The target is a hemerythrin-like domain-containing protein from Actinomycetes.

Target sequence: MCEYCGCRSIDLIGRFSEEHYSVVDRLGDFGRAVATGDLDKVGHSGTELANLLWPHTKAEEAGLFHEMRKDPDFAPTIDSLCDEHASLDEQLERIIDGDLAEYPAFERALRNHIDHEENGLFPAAAVGIDGPTWETINQLTHDFDHAEGIDHSHDGQHGEGLGERAHPTPHHP

Starting nanobody, numbered sequentially: EVQLVESGGGVVQPGGSLRLSCVASRITYRIYVMAWYRQTPGNQRDWLATINRRGRTNYADSVKGRFTVSRDNAKNTVYLQMNSLRPEDTALYYCRDNGNDYWGQGTLVTVSS

Co-folded model of the target and the binder:
Amino acid sequence: MCEYCGCRSIDLIGRFSEEHYSVVDRLGDFGRAVATGDLDKVGHSGTELANLLWPHTKAEEAGLFHEMRKDPDFAPTIDSLCDEHASLDEQLERIIDGDLAEYPAFERALRNHIDHEENGLFPAAAVGIDGPTWETINQLTHDFDHAEGIDHSHDGQHGEGLGERAHPTPHHP
Amino acid sequence: EVQLVESGGGVVQPGGSLRLSCVASRITYRIYVMAWYRQTPGNQRDWLATINRRGRTNYADSVKGRFTVSRDNAKNTVYLQMNSLRPEDTALYYCRDNGNDYWGQGTLVTVSS
Repeated sequence: MCEYCGCRSIDLIGRFSEEHYSVVDRLGDFGRAVATGDLDKVGHSGTELANLLWPHTKAEEAGLFHEMRKDPDFAPTIDSLCDEHASLDEQLERIIDGDLAEYPAFERALRNHIDHEENGLFPAAAVGIDGPTWETINQLTHDFDHAEGIDHSHDGQHGEGLGERAHPTPHHP
Repeated sequence: EVQLVESGGGVVQPGGSLRLSCVASRITYRIYVMAWYRQTPGNQRDWLATINRRGRTNYADSVKGRFTVSRDNAKNTVYLQMNSLRPEDTALYYCRDNGNDYWGQGTLVTVSS
């Protein structure tokens, strides 16, 4: 049961969008490390990026993507986004291993992937998914987070009463 | 918030074998480069082996041919297979995530008759 049905939907999209900011910020750091040619710096910075990116993509796949794939109108888009996750994983690994010439293509792919979600998928999900399905998505994502020990502190939903943030901010593309 | 947990240490006779494991506590945590070290009392930690995520390995001369590092990325686990063990291999064995400079707590290996 989702006690915060509408708020949780907004919170989840808001969470994923906030995580995209962190990923893009770390991508900048990674690019600077690659520019130095120093493989130790590349390895360190790439690992930091990976450890933001992969928990994020797995959380998306556990709930939102899992449920949206059931809808024939969304399934091809979800399959494409999952392929992008896999491709990004492979590219990042090669760059960390020293294939530094791949960085520009990786950066374009990651930025395009984020744009695809922010300006395509998330708006479609916000208007196209019904309340019961959002409850399922939120529960699946919660279960994933619990299994991984992932902290929800960024959703900031306590302390201000139920409407918390009487300003449900995070439906934003 | 990620812990590296070594296991598989114990007491073994000379010539015997042990397999050490190192697992990260979170399934989504990526270990790109893992290294094994060991430490005897009164000495600094000695590097033994390194493995990257694609399975490329490097070994210290002291263990080359006797120790094999491997990994199972699906289980987020790195292994050290130790064969032909000698009393000189008695040590506290550590795994290290070189990418984030995290160390495990160590697992003790004792080689004695």

All structures and binding effects described here come from computation, not from measurement.

## Mutant R53S

What happens when the binder's CDR2 arginine shrinks to serine in R53S?

Prediction: Computed binding goes down. Neither design has a reliable placement on the target, so contacts cannot explain the drop. The starting nanobody remains the current lead.

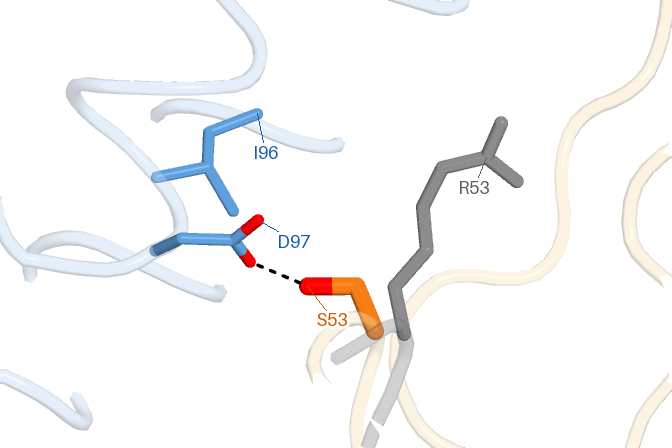
R53S near target I96 and D97, with the old side chain gray, the new one orange and target residues blue. Here and below, any dashes link polar atoms that lie close in one sampled model; some don't hold up in repeat predictions, and the text doesn't count them.

## Mutant T28R

How does T28R, which adds a positive charge to CDR1, compare?

Prediction: It underperforms in silico and is dropped. The binding mode is uncertain both before and after, leaving no structural explanation.

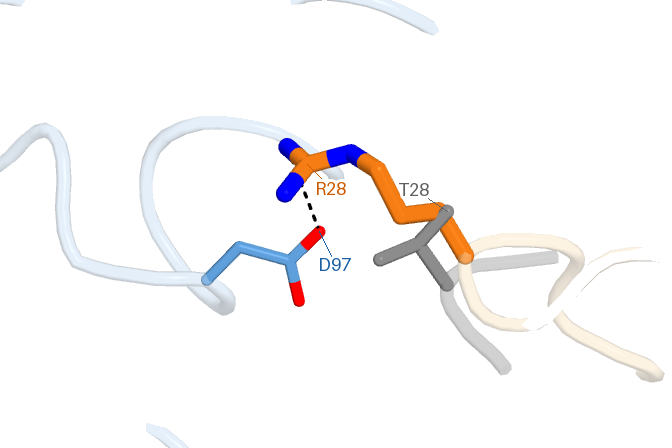
T28R with target D97.

## Mutant Y32L

What follows from Y32L, an aromatic-to-aliphatic swap in CDR1?

Prediction: The modelled interaction gets weaker, so the tyrosine stays. Again, neither complex is defined well enough to show why.

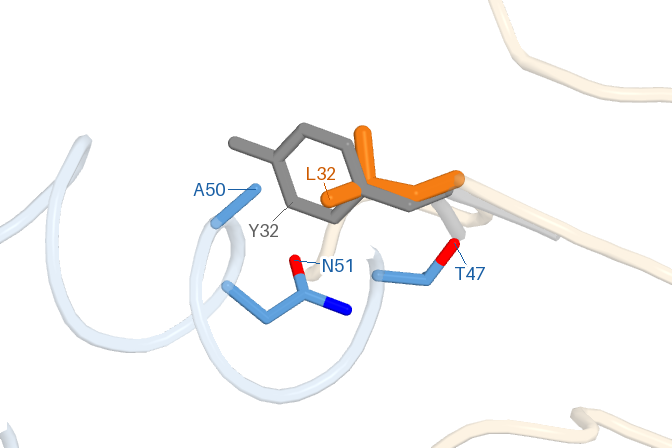
Y32L with target T47, A50 and N51.

## Mutant T28P

What does a CDR1 proline, T28P, do?

Prediction: Computed binding goes up, and this mutant becomes the current lead. The nanobody now has a credible placement, although P28 itself makes no consistent contact with the target. Proline restricts the backbone, so it may help by holding the loop in a useful shape.

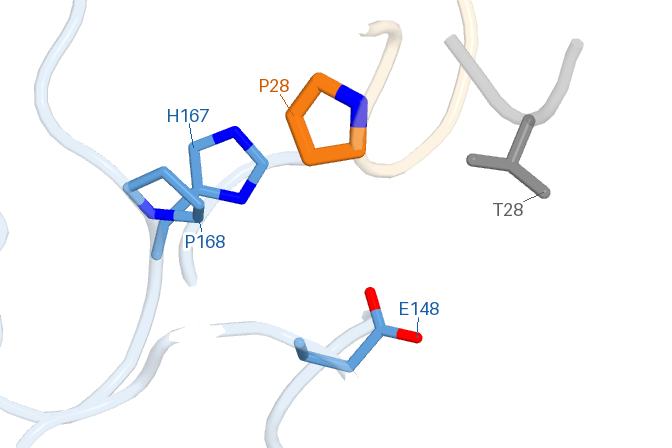
T28P with target E148, H167 and P168.

## Mutant R30F

How does the current lead respond to R30F in CDR1?

Prediction: The effect is strongly negative, and the change is discarded. The binder's R30 forms salt bridges with target D89 and E93. Phenylalanine cannot pair with these acids, which probably explains why the mutant has no dependable binding mode.

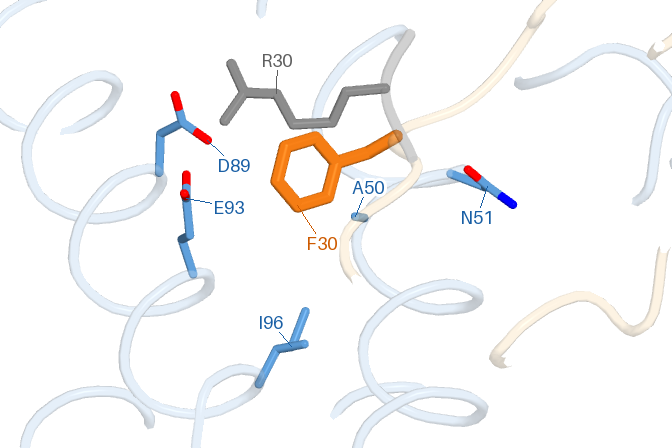
R30F with target residues including D89 and E93.

## Mutant Y32A

What if Y32A trims a CDR1 side chain to a methyl group?

Prediction: The modelled interaction gets much weaker, and Y32 is retained. This tyrosine rests against target A50, E93 and I96 and hydrogen-bonds to target W54. With alanine, the placement becomes uncertain. Since leucine also fared worse earlier, a large ring with a polar tip seems to suit this spot.

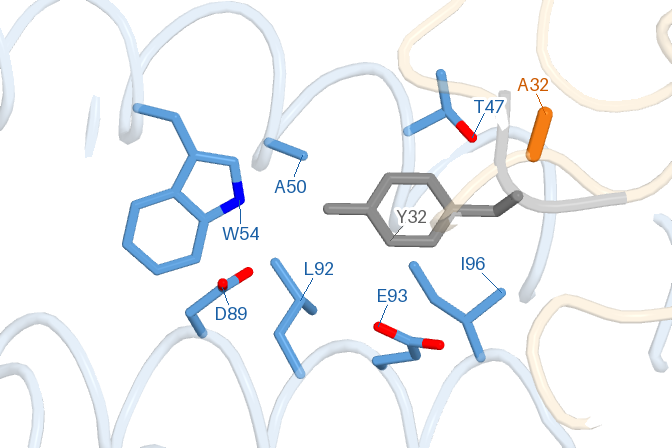
Y32A with target residues including A50, W54, E93 and I96.

## Mutant Y29F

What is the effect of Y29F, which removes a hydroxyl from CDR1?

Prediction: It is expected to reduce affinity sharply and is not kept. The binder's Y29 lies against target W54 and hydrogen-bonds to target D89. Phenylalanine keeps the ring, yet the complex loses its definition, suggesting that the hydroxyl matters.

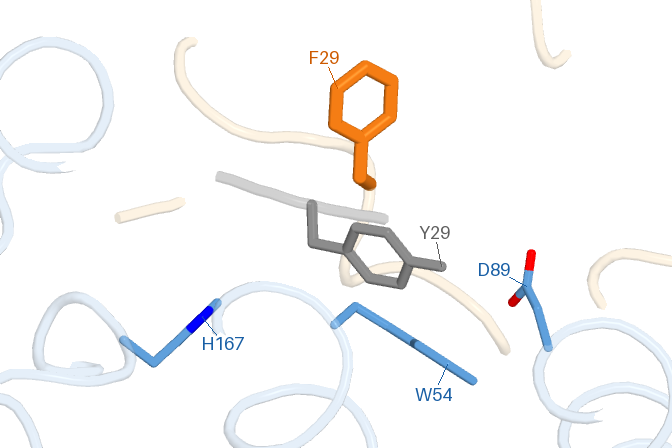
Y29F with target W54, D89 and H167.

## Mutant N98S

How does N98S, a shorter polar residue in CDR3, fare?

Prediction: Computed binding goes down, so the current lead stands. The binder's N98 hydrogen-bonds to target D40 at this stage. Serine may not reproduce the reach and geometry of the amide, but the mutant's placement is too uncertain to tell.

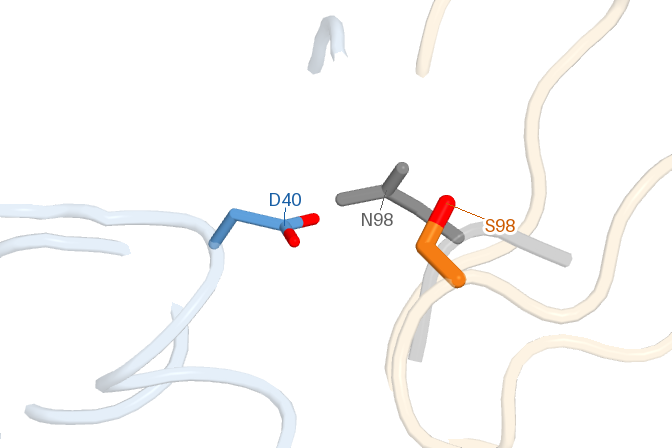
N98S with target D40.

## Mutant R96L

What does R96L do at the base of CDR3?

Prediction: It underperforms badly in silico, and the arginine stays. The binder's R96 forms a salt bridge with target D40, whereas the mutant finds no convincing position. Losing the charge pair is a plausible cause.

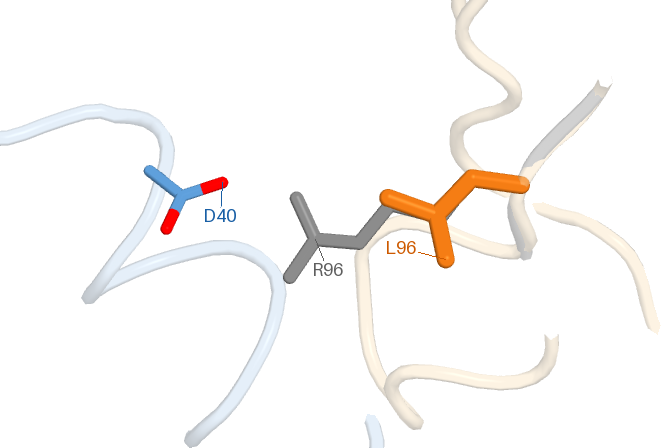
R96L with target D40.

## Mutant R53S with P28

What does R53S do in CDR2 now that the binder carries P28?

Prediction: The modelled interaction gets stronger, making this the current lead. The binder's R53 touches target E93 and forms a salt bridge with it. S53 still touches E93, hydrogen-bonds to both E93 and target D97, and adds a backbone hydrogen bond to D97.

The nanobody also shifts. Its R54 gains a salt bridge with target D99, its N52 hydrogen bond moves to the backbone of D97, and its Y32 loses the bond to target W54. The small serine may let CDR2 sit closer. The same change hurt the starting design, so its value appears to depend on the CDR1 proline.

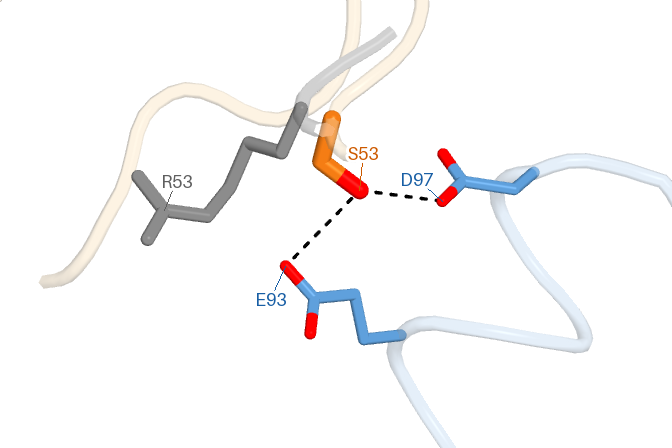
R53S with target E93 and D97.

## Mutant N52W

What happens when N52W puts a large aromatic ring into CDR2?

Prediction: Computed binding goes up substantially, and the mutant takes over as the current lead. The binder's N52 touches target D97 and hydrogen-bonds to its backbone. W52 instead spreads across target L39, I96 and D97, and covering the hydrophobic leucine and isoleucine probably drives the gain.

The nanobody moves again. Its Y32 meets target T47 and regains the bond to target W54, while its R54 settles against target E93. The binder's S53 gives up its bonds to D97 and its packing against E93, but keeps the hydrogen bond to E93.

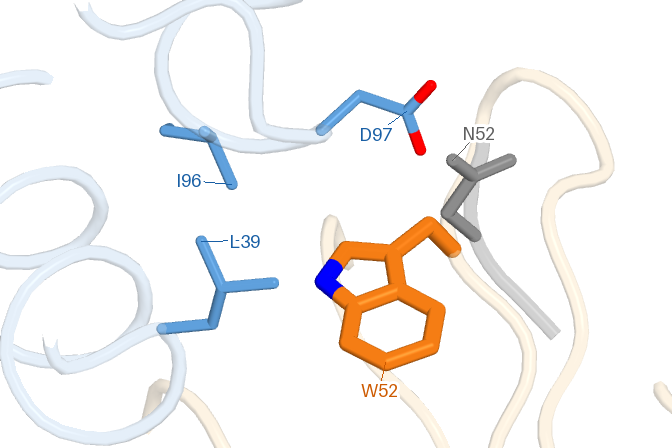
N52W with target L39, I96 and D97.

## Mutant Y29W

How does tryptophan fare in CDR1, as Y29W?

Prediction: The effect is strongly negative, so Y29 stays. The tyrosine contacts target W54 and D89 and hydrogen-bonds to the latter, but W29 only grazes target N51. The nanobody shifts, and its P28 loses a contact with N51. Together with Y29F, this suggests that the site needs tyrosine's particular shape and hydroxyl.

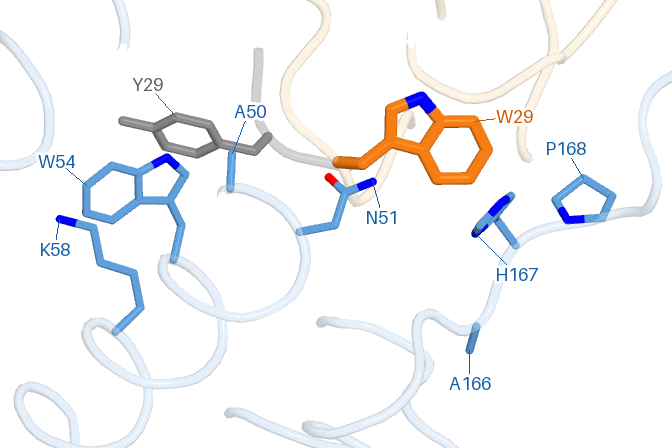
Y29W with target residues including N51, W54 and K58.

## Mutant G99K

What comes of adding a long, charged side chain to CDR3 with G99K?

Prediction: The modelled interaction gets far weaker, and the change is dropped. The backbone of binder G99 hydrogen-bonds to target H44, while the mutant cannot be placed reliably. Lysine may crowd the target helix or disfavor a loop shape that glycine allows.

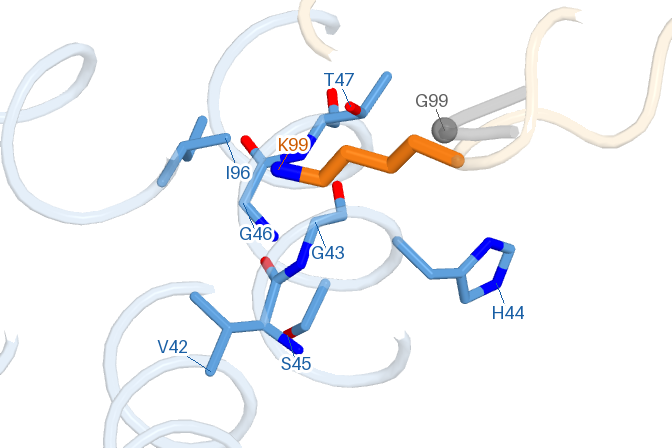
G99K with target residues including G43, H44 and T47.

## Mutant R54Y

How does R54Y in CDR2 compare with the current lead?

Prediction: It underperforms by a wide margin in silico and is set aside. The binder's R54 lies along target E93, R94 and D97, and with tyrosine the binding mode becomes unclear. A flexible, positive side chain may suit this largely acidic patch better than a rigid ring.

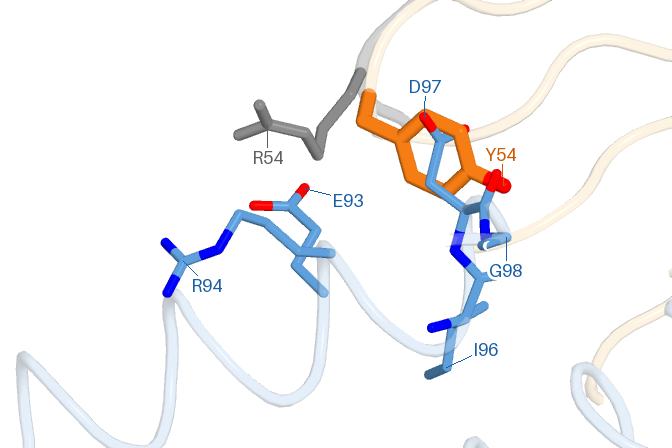
R54Y with target residues including E93, R94 and D97.

## Mutant N100S

What does shortening a CDR3 side chain through N100S do?

Prediction: Computed binding goes down steeply, so N100 remains. This asparagine hydrogen-bonds to target N51, whereas S100 only brushes target H44 in a shifted complex. Serine is probably too short to preserve the bond.

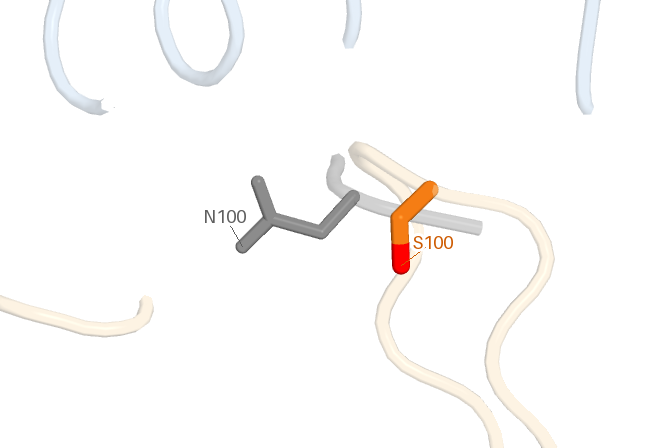
N100S, with no target residue close enough to be drawn.

## Mutant R54Q

What happens with R54Q, a neutral polar replacement in CDR2?

Prediction: It is expected to reduce affinity greatly and is not carried forward. The arginine's contacts with target E93, R94 and D97 give way to an uncertain placement. Both glutamine and tyrosine lack arginine's charge and long, flexible chain, so either feature could matter.

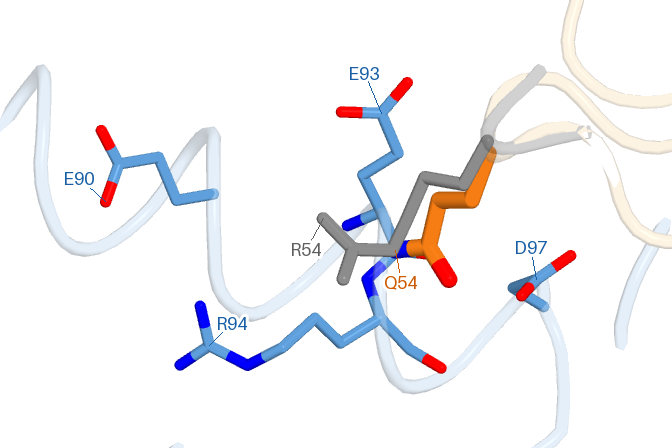
R54Q with target E90, E93, R94 and D97.

## Mutant N98T

How does the branched threonine of N98T fare in CDR3?

Prediction: The effect is strongly negative, and the current lead is unchanged. The binder's N98 now only skims target H44, and T98 has similarly faint contact with target T47 and N51. The nanobody shifts, separating its P28 from N51 and its Y32 from T47. These weak contacts at position 98 explain little. As serine also fared worse, asparagine may help shape the loop.

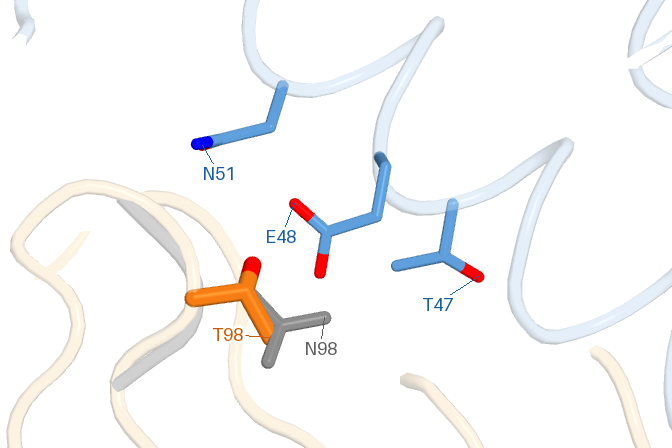
N98T with target T47, E48 and N51.

## What the predictions favor

The best design carries T28P, N52W and R53S. It far outperforms the starting nanobody in silico, and its modelled interface is well defined.

Final sequence: EVQLVESGGGVVQPGGSLRLSCVASRIPYRIYVMAWYRQTPGNQRDWLATIWSRGRTNYADSVKGRFTVSRDNAKNTVYLQMNSLRPEDTALYYCRDNGNDYWGQGTLVTVSS

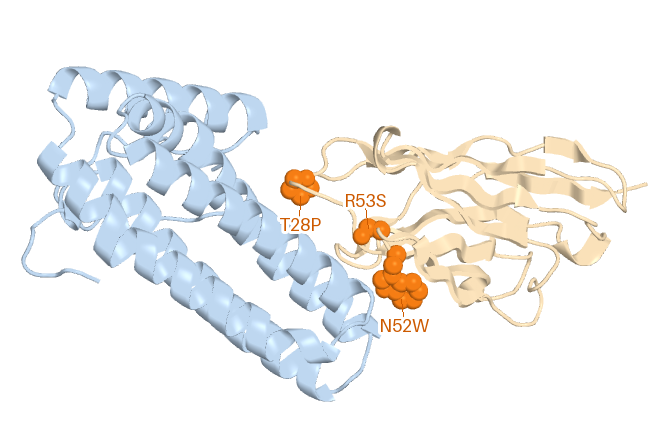
The final complex, with the target pale blue, the binder pale orange and the side chains that differ from the start as orange spheres.

The predictions favor a binder that covers the helical surface formed by target L39 to K58 and D89 to D97. In CDR1, they favor proline at 28, tyrosine at 29 to meet target W54 and D89, and arginine at 30 to pair with target D89 and E93. Another tyrosine at 32 spans target T47, A50, E93 and I96 and hydrogen-bonds to target W54.

In CDR2, they favor a large aromatic at 52 over target L39 and I96, a small polar serine at 53 once P28 is present, and arginine at 54 along target E93, R94 and D97. In CDR3, they favor glycine at 99 beside target H44 and asparagine at 100 opposite target N51. The binder's R96 and N98 are also worth keeping, although neither makes a firm contact in the final model.

The changes to avoid, by these predictions, are neutralizing the binder's arginines at 30, 54 or 96, replacing its tyrosines at 29 or 32, adding bulk at 99, and swapping the asparagines at 98 or 100 for small hydroxyl-bearing residues.